Client: How does a binder cover a site where greasy side chains sit among arginines and lysines, spread over helices, a strand and a loop? The target is a TonB C-terminal domain-containing protein from Noviherbaspirillum, and the design is an 81-residue minibinder.

Target: MTRLIPHSESRFSVAVKRTIPLLFALFAVSVHAEAPALPAPFDVRVQLARDVEADERFRTYKTAMIRRSGRHLARTMRACRAIAPAPEQKSVVLIADIEADGRAAAVEVKPDNAIGQCFASGFASARYPKPPAYPGRPGFPVMMKISVAR

Starting binder: MEDDDSLSMVFDVSNLTDEEKEKILEELGSKYGITLIRKDGKSYLKLPDDFTEPGFSAVGTFLFQLKKPPKDFIFREEDEE

Here is the predicted structure of the unmutated complex.
């Protein structure tokens, strides 16, 4: 009836006290530095996206995104200019996180004006190329400078 | 109606050499309707209003191969008077 139980109990109790593998596993997971969590300050997000553009692991993504999405973004700007005249500022900086499925999240613009918000809405409505994985964030950070010139 | 279609998409190519600008216009100009604009000491490649994805991609690919990929979206108002 109870033949298997009497002889293993004390050995497992002593073995359960090993701390070395647990500490090693915890530190191995914690070695990855996390990118700033959302919401982060706009300037921090801009700098992160610039660092990503300079990183050779990731530097081709923004070009691929621009190539695949340029028509949509041009149509968006035309539509926005039709309903909101451009402010005197010549450029707007847009930041976003592109999720693994190509959706734009956490879209933010500066200056926060009518044409910038309109463009941000159109930017958020499209699906972009699937980005490389970016550890520690829910999406791949991108920055775009959008200029209206005479 | 004419005001709301005056906005063109351009690429700032001021960092290209004259030879590079000539080559991109030779290869892509008539095929995709790409033109060169010089204004205020800068050079721009202008895309037609009805530009196609292949034409847009061809410009991007050319600039990428030169290691000078576009970084900004630029829209210029047309002054056709």
């Amino acid at each position: 009836m109870t033949r298997l139980i009497p002889h293993s109990e004390s050995r497992f109790s002593v073995a359960v006290k090993r701390t070395i593998p647990l500490l090693f596993a915890l530190f191995a997971v914690s070695v990855h530095a996390e990118a700033p969590a959302l919401p982060a300050p706009f300037d921090v997000r801009v700098q992160l996206a610039r660092d990503v553009e300079a990183d050779e692991r990731f530097r081709t993504y923004k070009t691929a995104m621009i190539r695949r999405s340029g028509r949509h973004l041009a149509r968006t700007m035309r539509a926005c200019r039709a309903i909101a005249p451009a402010p005197e500022q010549k450029s707007v900086v847009l930041i976003a996180d592109i999720e693994a499925d190509g959706r734009a999240a956490a879209v933010e613009v500066k200056p926060d004006n009518a044409i910038g918000q309109c463009f941000a809405s159109g930017f958020a409505s499209a699906r972009y190329p699937k980005p490389p994985a970016y550890p520690g964030r829910p999406g791949f950070p991108v920055m775009m400078k959008i200029s209206v010139a005479r | 109606m004419e005001d709301d279609d005056s906005l063109s998409m351009v690429f700032d190519v001021s960092n290209l050499t004259d030879e590079e600008k000539e080559k991109i216009l030779e290869e892509l100009g008539s095929k995709y309707g790409i033109t060169l604009i010089r204004k205020d000491g800068k050079s721009y490649l202008k895309l037609p209003d009805d530009f196609t994805e292949p034409g847009f991609s061809a410009v991007g690919t050319f600039l990428f191969q030169l290691k000078k990929p576009p970084k900004d979206f630029i829209f210029r108002e047309e002054d056709e008077e």

Consultant: Every structure and outcome here is a computed estimate, not a measurement. We compare each mutant with the reference, the best design so far.

Client: The starting binder has no reliable placement, so its contacts are unknown. Does the loop edit D72W impair binding?

Consultant: Yes, predicted binding is impaired. This mutant cannot be placed either, so no contacts explain why.

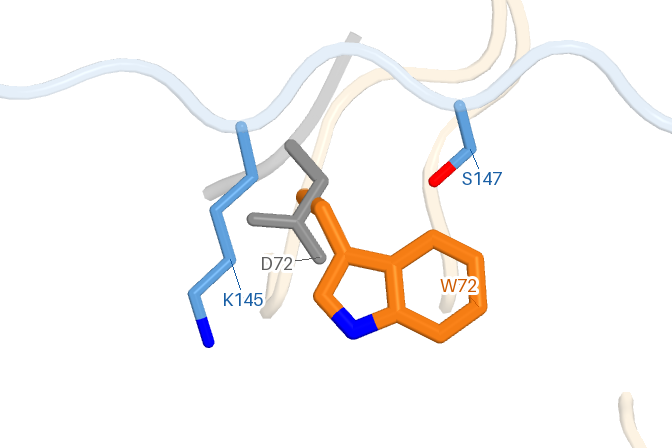
D72W near target Lys145 and Ser147, with the old side chain gray, the new one orange and target residues blue. Dashes in these pictures mark polar contacts in a single prediction; the text counts only contacts that most of the models share.

Client: Would one anticipate weaker predicted binding from F51Y+F56M+F64R+F75Y, in a loop, helix 2 and strand 4?

Consultant: Yes, weaker binding is predicted. Placement stays uncertain, though replacing four phenylalanines may cost hydrophobic packing.

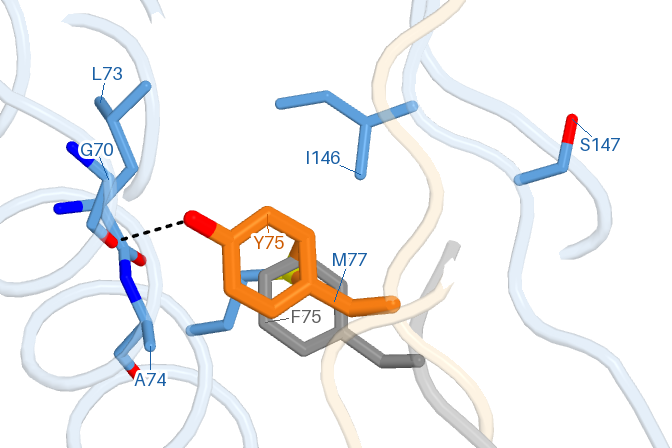
F75Y near target Leu73, Met77 and Ile146.

Client: How would you describe the impact of K39P+D49N+F73H+F75D, in strands and loops?

Consultant: Negative, most likely. The model offers no dependable contacts, but proline could disturb binder strand 2, and this mutant also loses phenylalanines.

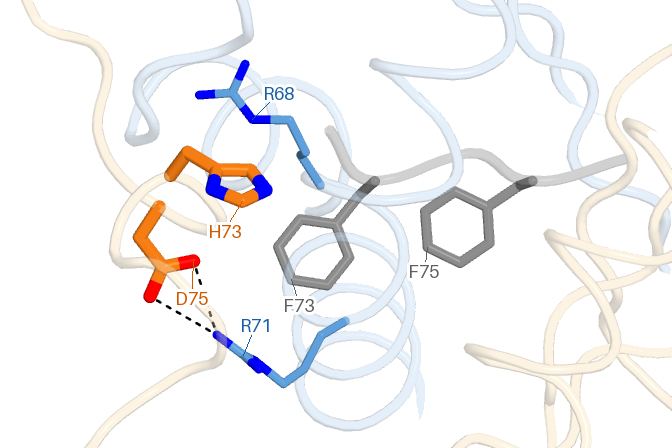
F73H+F75D near target Arg68 and Arg71, with the old binder overlaid on the new pose.

Client: Is D5Y+L7F+P70V+R76L, in strands 1 and 4 and a loop, worse than the reference?

Consultant: No, it is predicted to be better, and becomes the reference, now with a defined pose. Binder Phe7 packs against target Arg81 and Val148, with a backbone hydrogen bond to Arg81. Binder Val70 meets target Lys62, Thr63 and Ile66, Leu76 meets target Ala149 and Arg150, and Tyr5 grazes target Ala86. Added nonpolar surface probably helps, but no edit is isolated.

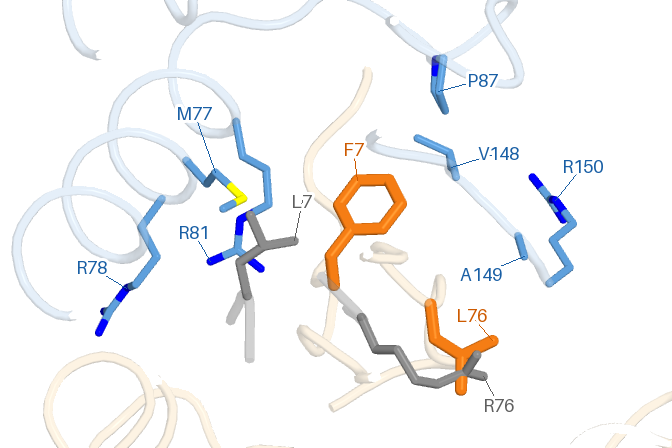
L7F+R76L near target Arg81, Val148, Ala149 and Arg150.

Client: Binder Phe73, in a loop, touches target Ile66, Met77 and Met144 and pairs its backbone with target Lys145 and Ser147. Does F73D impair binding?

Consultant: Yes, in the prediction, and the pose becomes uncertain. A carboxylate probably suits those greasy neighbours poorly, since burying it strips away its water.

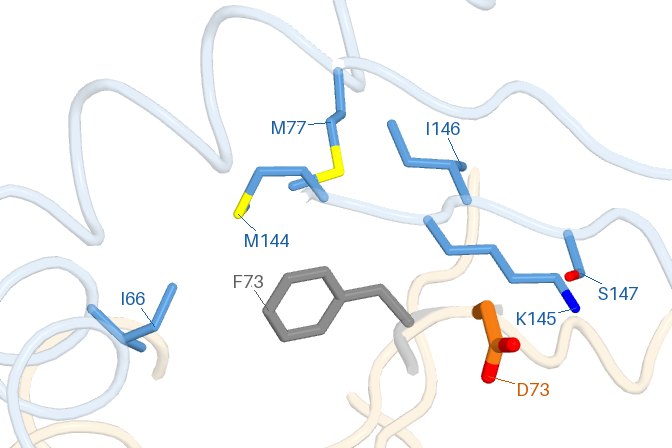
F73D overlaid on the reference pose, near target Ile66, Met77 and Met144.

Client: Binder Tyr5 grazes target Ala86, Phe56 covers the target helix from Ile66 to Met77, and Lys67 brushes target Arg59 and Thr60. Would one anticipate weaker predicted binding from Y5E+F56R+K67E?

Consultant: Yes, that is the prediction, and no clear pose remains. Putting charged Arg56 of the binder on a nonpolar patch is one plausible cause.

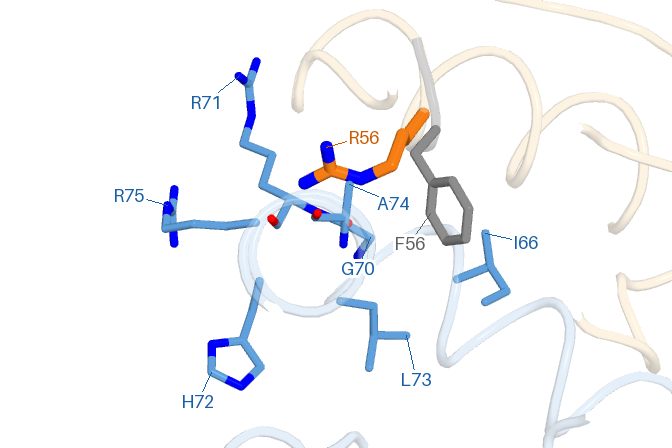
F56R overlaid on the reference pose, near target Ile66, Gly70 and Leu73.

Client: What is the impact of K39E+F56V+I74S+F75Y? Binder Lys39 hydrogen-bonds to target Arg150's backbone, Phe56 covers that helix, Ile74 touches target Ser147, and Phe75 touches target Met77 and Ile146.

Consultant: Most likely negative, and the model loses its settled placement. Smaller side chains and a buried hydroxyl could both spoil packing, but their effects cannot be separated.

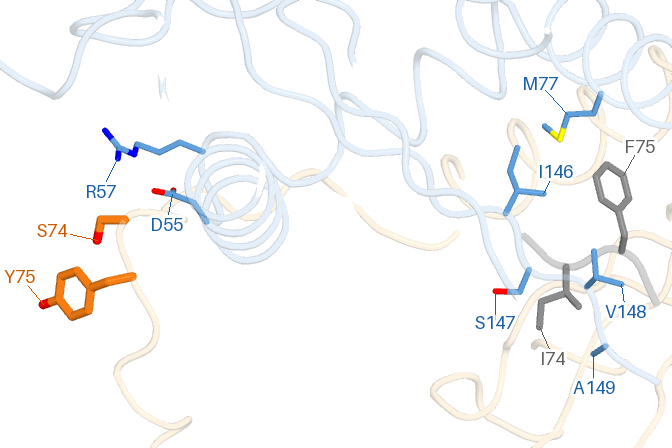
I74S+F75Y overlaid on the reference pose, near target Met77, Ile146 and Ser147.

Client: Binder Ser8 grazes target Arg81, Lys39 holds target Arg150, and Glu53, in helix 2, touches target Arg71 and forms a salt bridge with Arg75. Is S8H+K39H+E53D worse?

Consultant: No, it is modelled as better and becomes the reference. Binder His8 has no stable contact, His39 keeps target Arg150, and Asp53 keeps only target Arg71. Those contacts do not explain the gain. A shifted pose may contribute, bringing binder Phe7 onto target Met77 and binder Phe51 onto target Arg71 and Ala74, though other packing is lost.

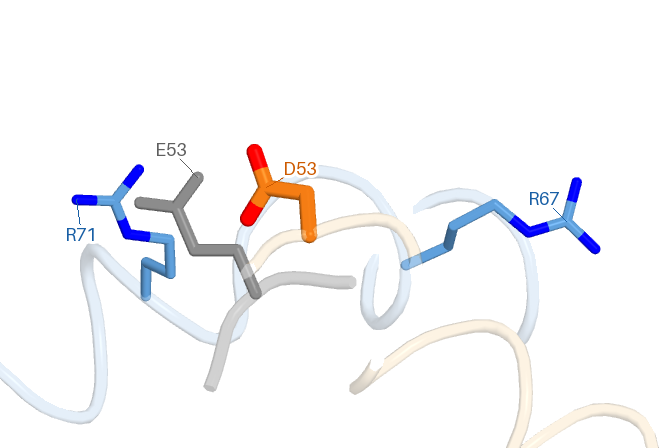
E53D near target Arg67 and Arg71, with the old binder overlaid on the new pose.

Client: Does F64V+K71N+D72F impair binding? Binder Phe64 brushes target Arg59 and Thr63, Lys71 brushes target Lys62 and Lys145, and Asp72 rests against target Lys145.

Consultant: Yes, computed binding is impaired. Binder Val64 meets target Thr63, but the two new loop residues make only glancing contact, and the pose moves. Removing an acid beside target lysines may contribute.

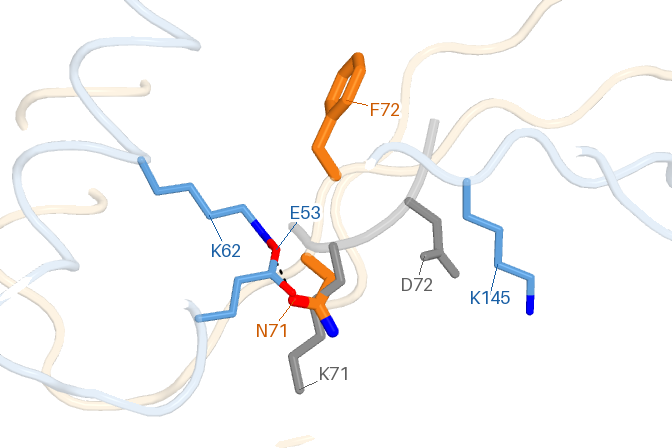
K71N+D72F near target Glu53, Lys62 and Lys145.

Client: Binder Met9 touches target Ala74, His39 holds target Arg150, and Phe56 covers target Ile66, Arg67 and Gly70. Would one anticipate weaker computed binding from M9V+H39D+F56I?

Consultant: Yes, much weaker binding is predicted, with no trustworthy pose. Branched valine and isoleucine may lack the reach to cover the target's small alanine and glycine, though H39D could matter too.

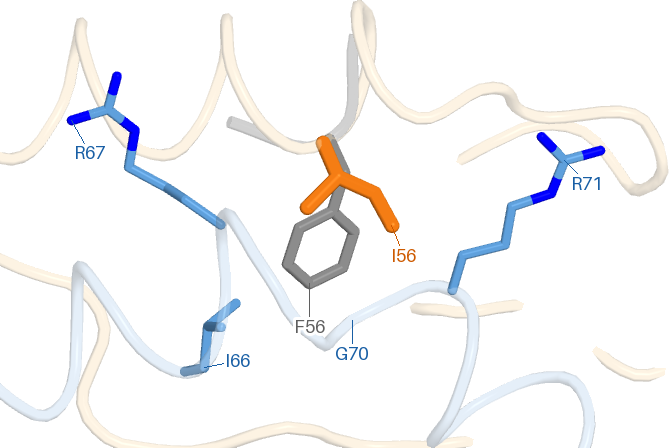
F56I near target Ile66, Arg67, Gly70 and Arg71.

Client: Binder Asp53 lies against target Arg71. How would you describe the impact of D53N?

Consultant: Negative, by prediction. Binder Asn53 only skims target Arg67, and binder Phe51 leaves target Ala74. Since size hardly changes, the negative charge probably matters beside these arginines.

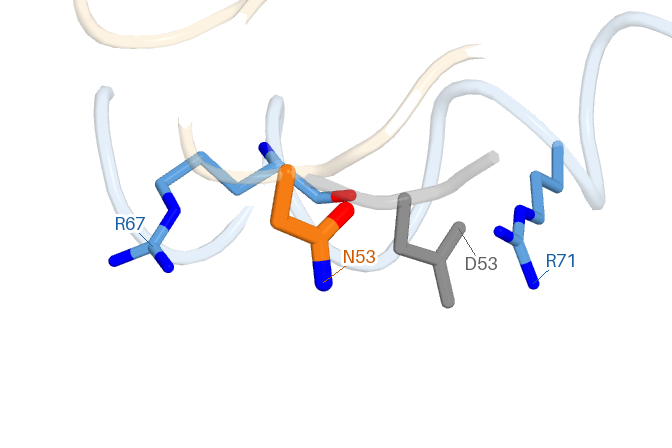
D53N near target Arg67 and Arg71.

Client: Is D53E+F73Y+F75L+L76F worse? Binder Asp53 touches target Arg71, and Leu76 touches target Ala149. Binder Phe73 and Phe75 together cover target Ile66, Leu73, Ala74, Met77, Met144 and Ile146.

Consultant: Yes, it is predicted to be far worse and cannot be placed reliably. The groove between target helix and strand may need those rings' particular shape, but four edits share the result.

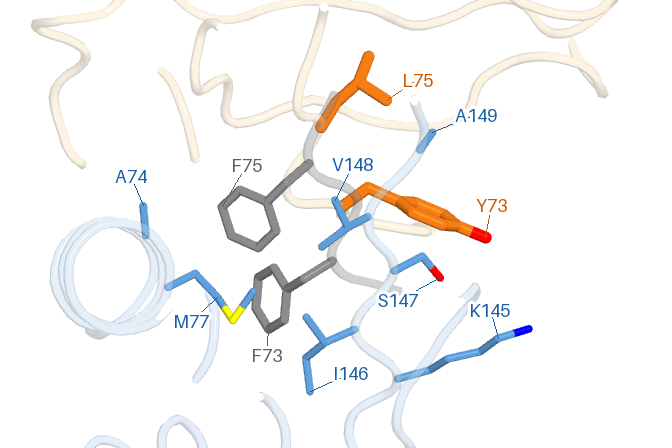
F73Y+F75L overlaid on the reference pose, near target Ala74, Met77 and Ile146.

Client: Binder Glu77, in strand 4, forms a salt bridge with target Arg81 and pairs with target Ala149's backbone. Does E77M impair binding?

Consultant: No, it greatly improves predicted binding and joins the reference. Binder Met77 nestles against target Pro85, Ile115 and Val148, pairing its backbone with both Ser147 and Ala149. The pose shifts, bringing binder Tyr5 onto target Ala84 and Pro85, and binder Phe7 onto target Phe119. Filling a hydrophobic pocket apparently outweighs the salt bridge.

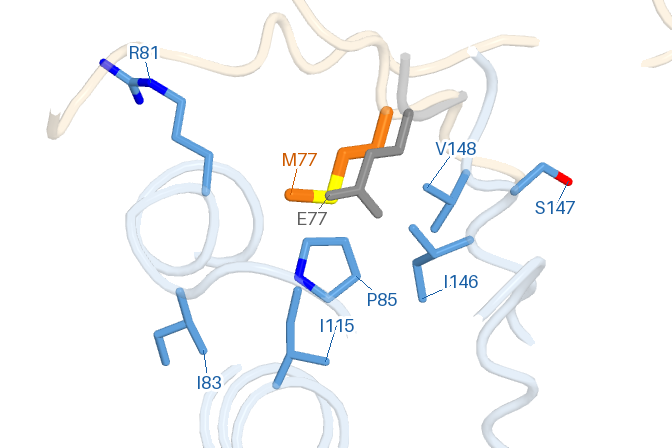
E77M near target Arg81, Pro85, Ile115 and Val148, with the old binder overlaid on the new pose.

Client: Binder Asp3 grazes target Arg81, Asp49 forms a salt bridge with target Arg78, Val70 touches target Arg59, Lys62 and Thr63, and Met77 fills that pocket. Would one anticipate weaker predicted binding from D3W+D49Q+V70Y+M77L?

Consultant: Yes, far weaker binding is expected. Binder Trp3 gains target Ala84, but Gln49 loses the bridge and Tyr70 keeps only target Lys62. Binder Leu77 touches target Ile146 and Val148 but misses Pro85 and Ile115. Leucine may be too short, although that edit is not isolated.

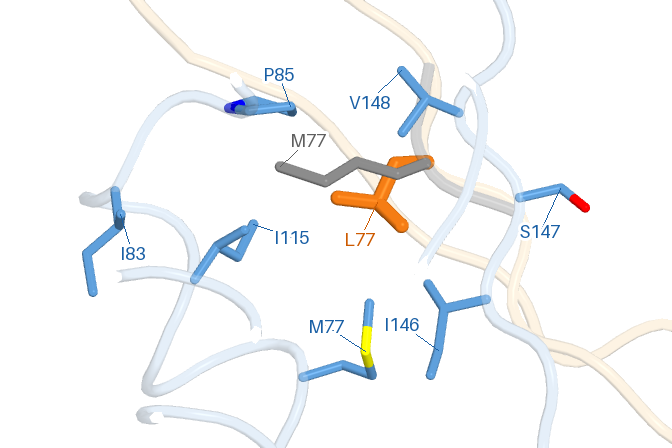
M77L near target Pro85, Ile115, Ile146 and Val148.

Client: What is the impact of T35E+D49E+F64E? Binder Thr35 has no lasting contact, Asp49 pairs with target Arg78, and Phe64, in helix 2, lies across target Arg59, Thr60 and Thr63.

Consultant: It is expected to be negative. Binder Glu35 stays out of contact, while Glu49 and Glu64 form salt bridges with target Arg81 and Arg67 respectively. These apparently fail to repay the lost Arg78 bridge and packing, including binder Phe7 on target Phe119.

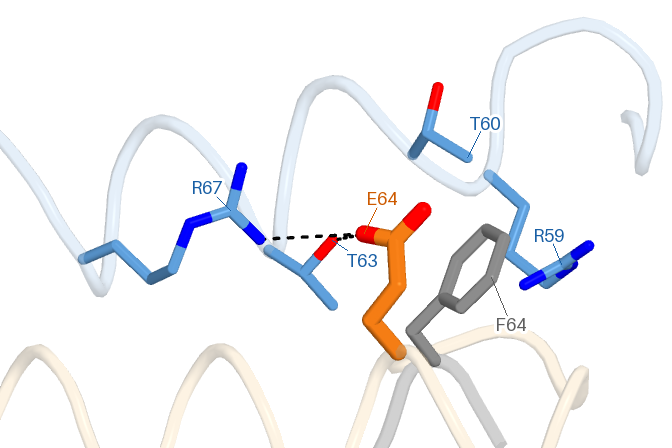
F64E near target Arg59, Thr60, Thr63 and Arg67.

Client: Binder Phe56 now covers target Gly70 and Arg71. Is F56H worse than the reference?

Consultant: Yes, it is computed to be far worse. Binder His56 keeps only target Gly70, and binder Phe7 again leaves target Phe119. A smaller, more polar ring probably covers this flat stretch of helix poorly.

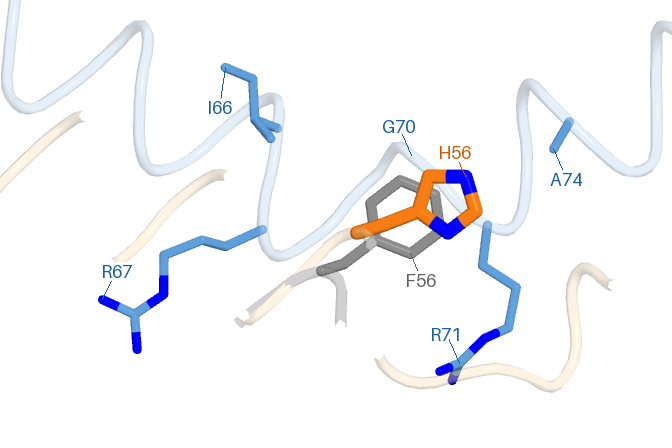
F56H near target Ile66, Gly70, Arg71 and Ala74.

Client: Does D49W+T61Y+K68D+F73M impair binding? Binder Asp49 pairs with target Arg78, Thr61 hydrogen-bonds to target Arg67, Lys68 brushes target Arg59, and Phe73 sits among target Met65, Ile66, Gly70 and Leu73.

Consultant: Yes, modelled binding is impaired. In a shifted pose, binder Trp49 makes only a backbone hydrogen bond to target Arg78, Tyr61 and Asp68 lack steady partners, and Met73 touches target Ile66 and Met144. Lost polar bonds and ring packing may both contribute.

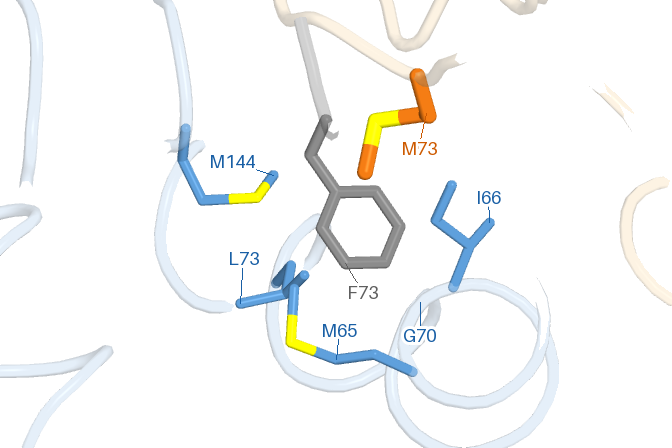
F73M near target Met65, Ile66, Leu73 and Met144.

Client: With binder Phe64 across target Arg59, Thr60 and Thr63, would one anticipate weaker modelled binding from F64E alone?

Consultant: Yes, much weaker binding is predicted. Binder Glu64 merely skims target Thr60 and Thr63, suggesting that the ring's packing matters. The bridge to target Arg67 seen with T35E+D49E+F64E is absent, perhaps explaining the larger loss.

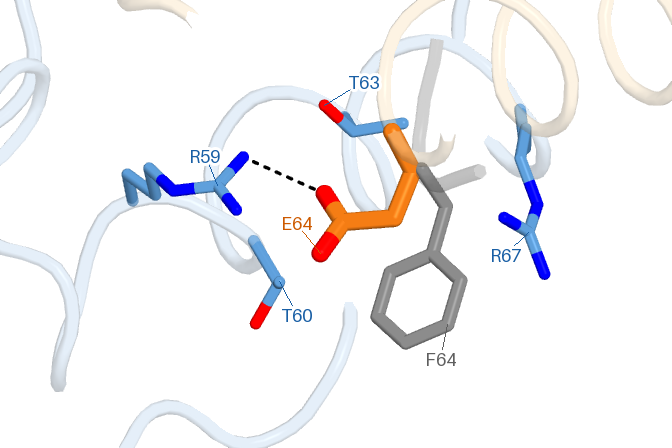
F64E alone, near target Arg59, Thr60, Thr63 and Arg67.

Client: How would you describe the impact of F73D on this reference, where binder Phe73 meets target Met65, Ile66, Gly70 and Leu73?

Consultant: Strongly negative, by prediction. Binder Asp73 only grazes target Lys145, losing its backbone pairing there, and the pose moves. As before, charge seems unsuited to this groove.

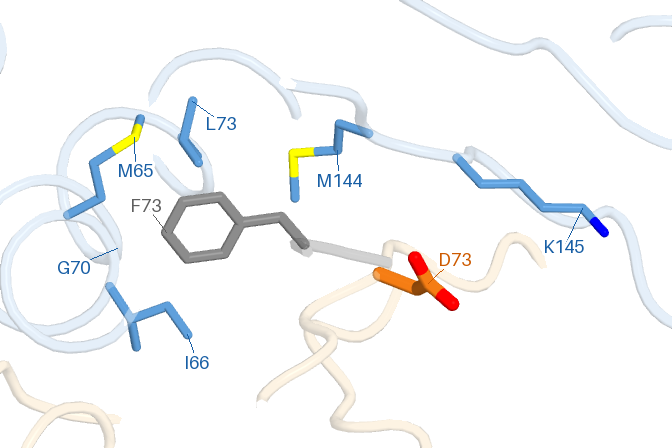
F73D near target Met65, Ile66, Leu73 and Lys145.

Client: Which design is best overall?

Consultant: The one carrying D5Y+L7F+S8H+K39H+E53D+P70V+R76L+E77M. It has a confidently modelled interface and is predicted to bind far better than the start.

Its sequence: MEDDYSFHMVFDVSNLTDEEKEKILEELGSKYGITLIRHDGKSYLKLPDDFTDPGFSAVGTFLFQLKKPVKDFIFLMEDEE

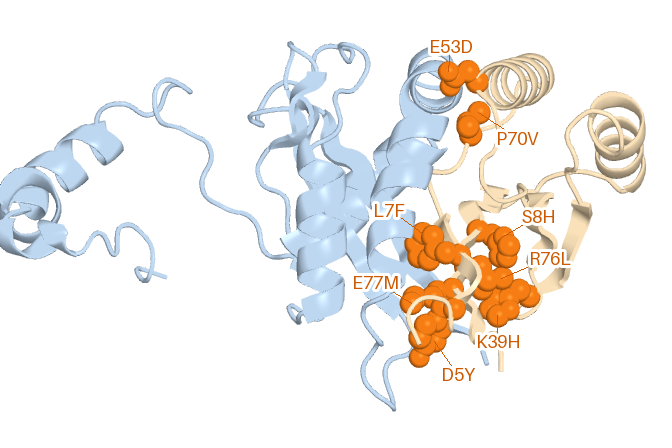
The whole final complex, with the target pale blue, the binder pale orange and side chains that differ from the start as orange spheres.

Client: What does this target want from a binder?

Consultant: The predictions favor backbone pairing with the target strand at Lys145, Ser147 and Ala149, supported by hydrophobic side chains. Binder Phe73 and Phe75 fill the groove, while the long, flexible Met77 reaches target Pro85, Ile115 and Val148. Binder Phe7, Phe56 and Phe64 lay rings along the target's helical surface, and binder Asp49 and Asp53 pair with target Arg78 and Arg71.

Single edits support the choices at binder positions 53, 56, 64, 73 and 77; the others rest on contacts and grouped edits. The predictions argue against acids at 64, 73 or 77, histidine at 56 and neutralizing Asp53. Despite the target's many positive charges, they favor nonpolar side chains at these packing positions, with acids where they can meet an arginine or lysine without displacing that packing.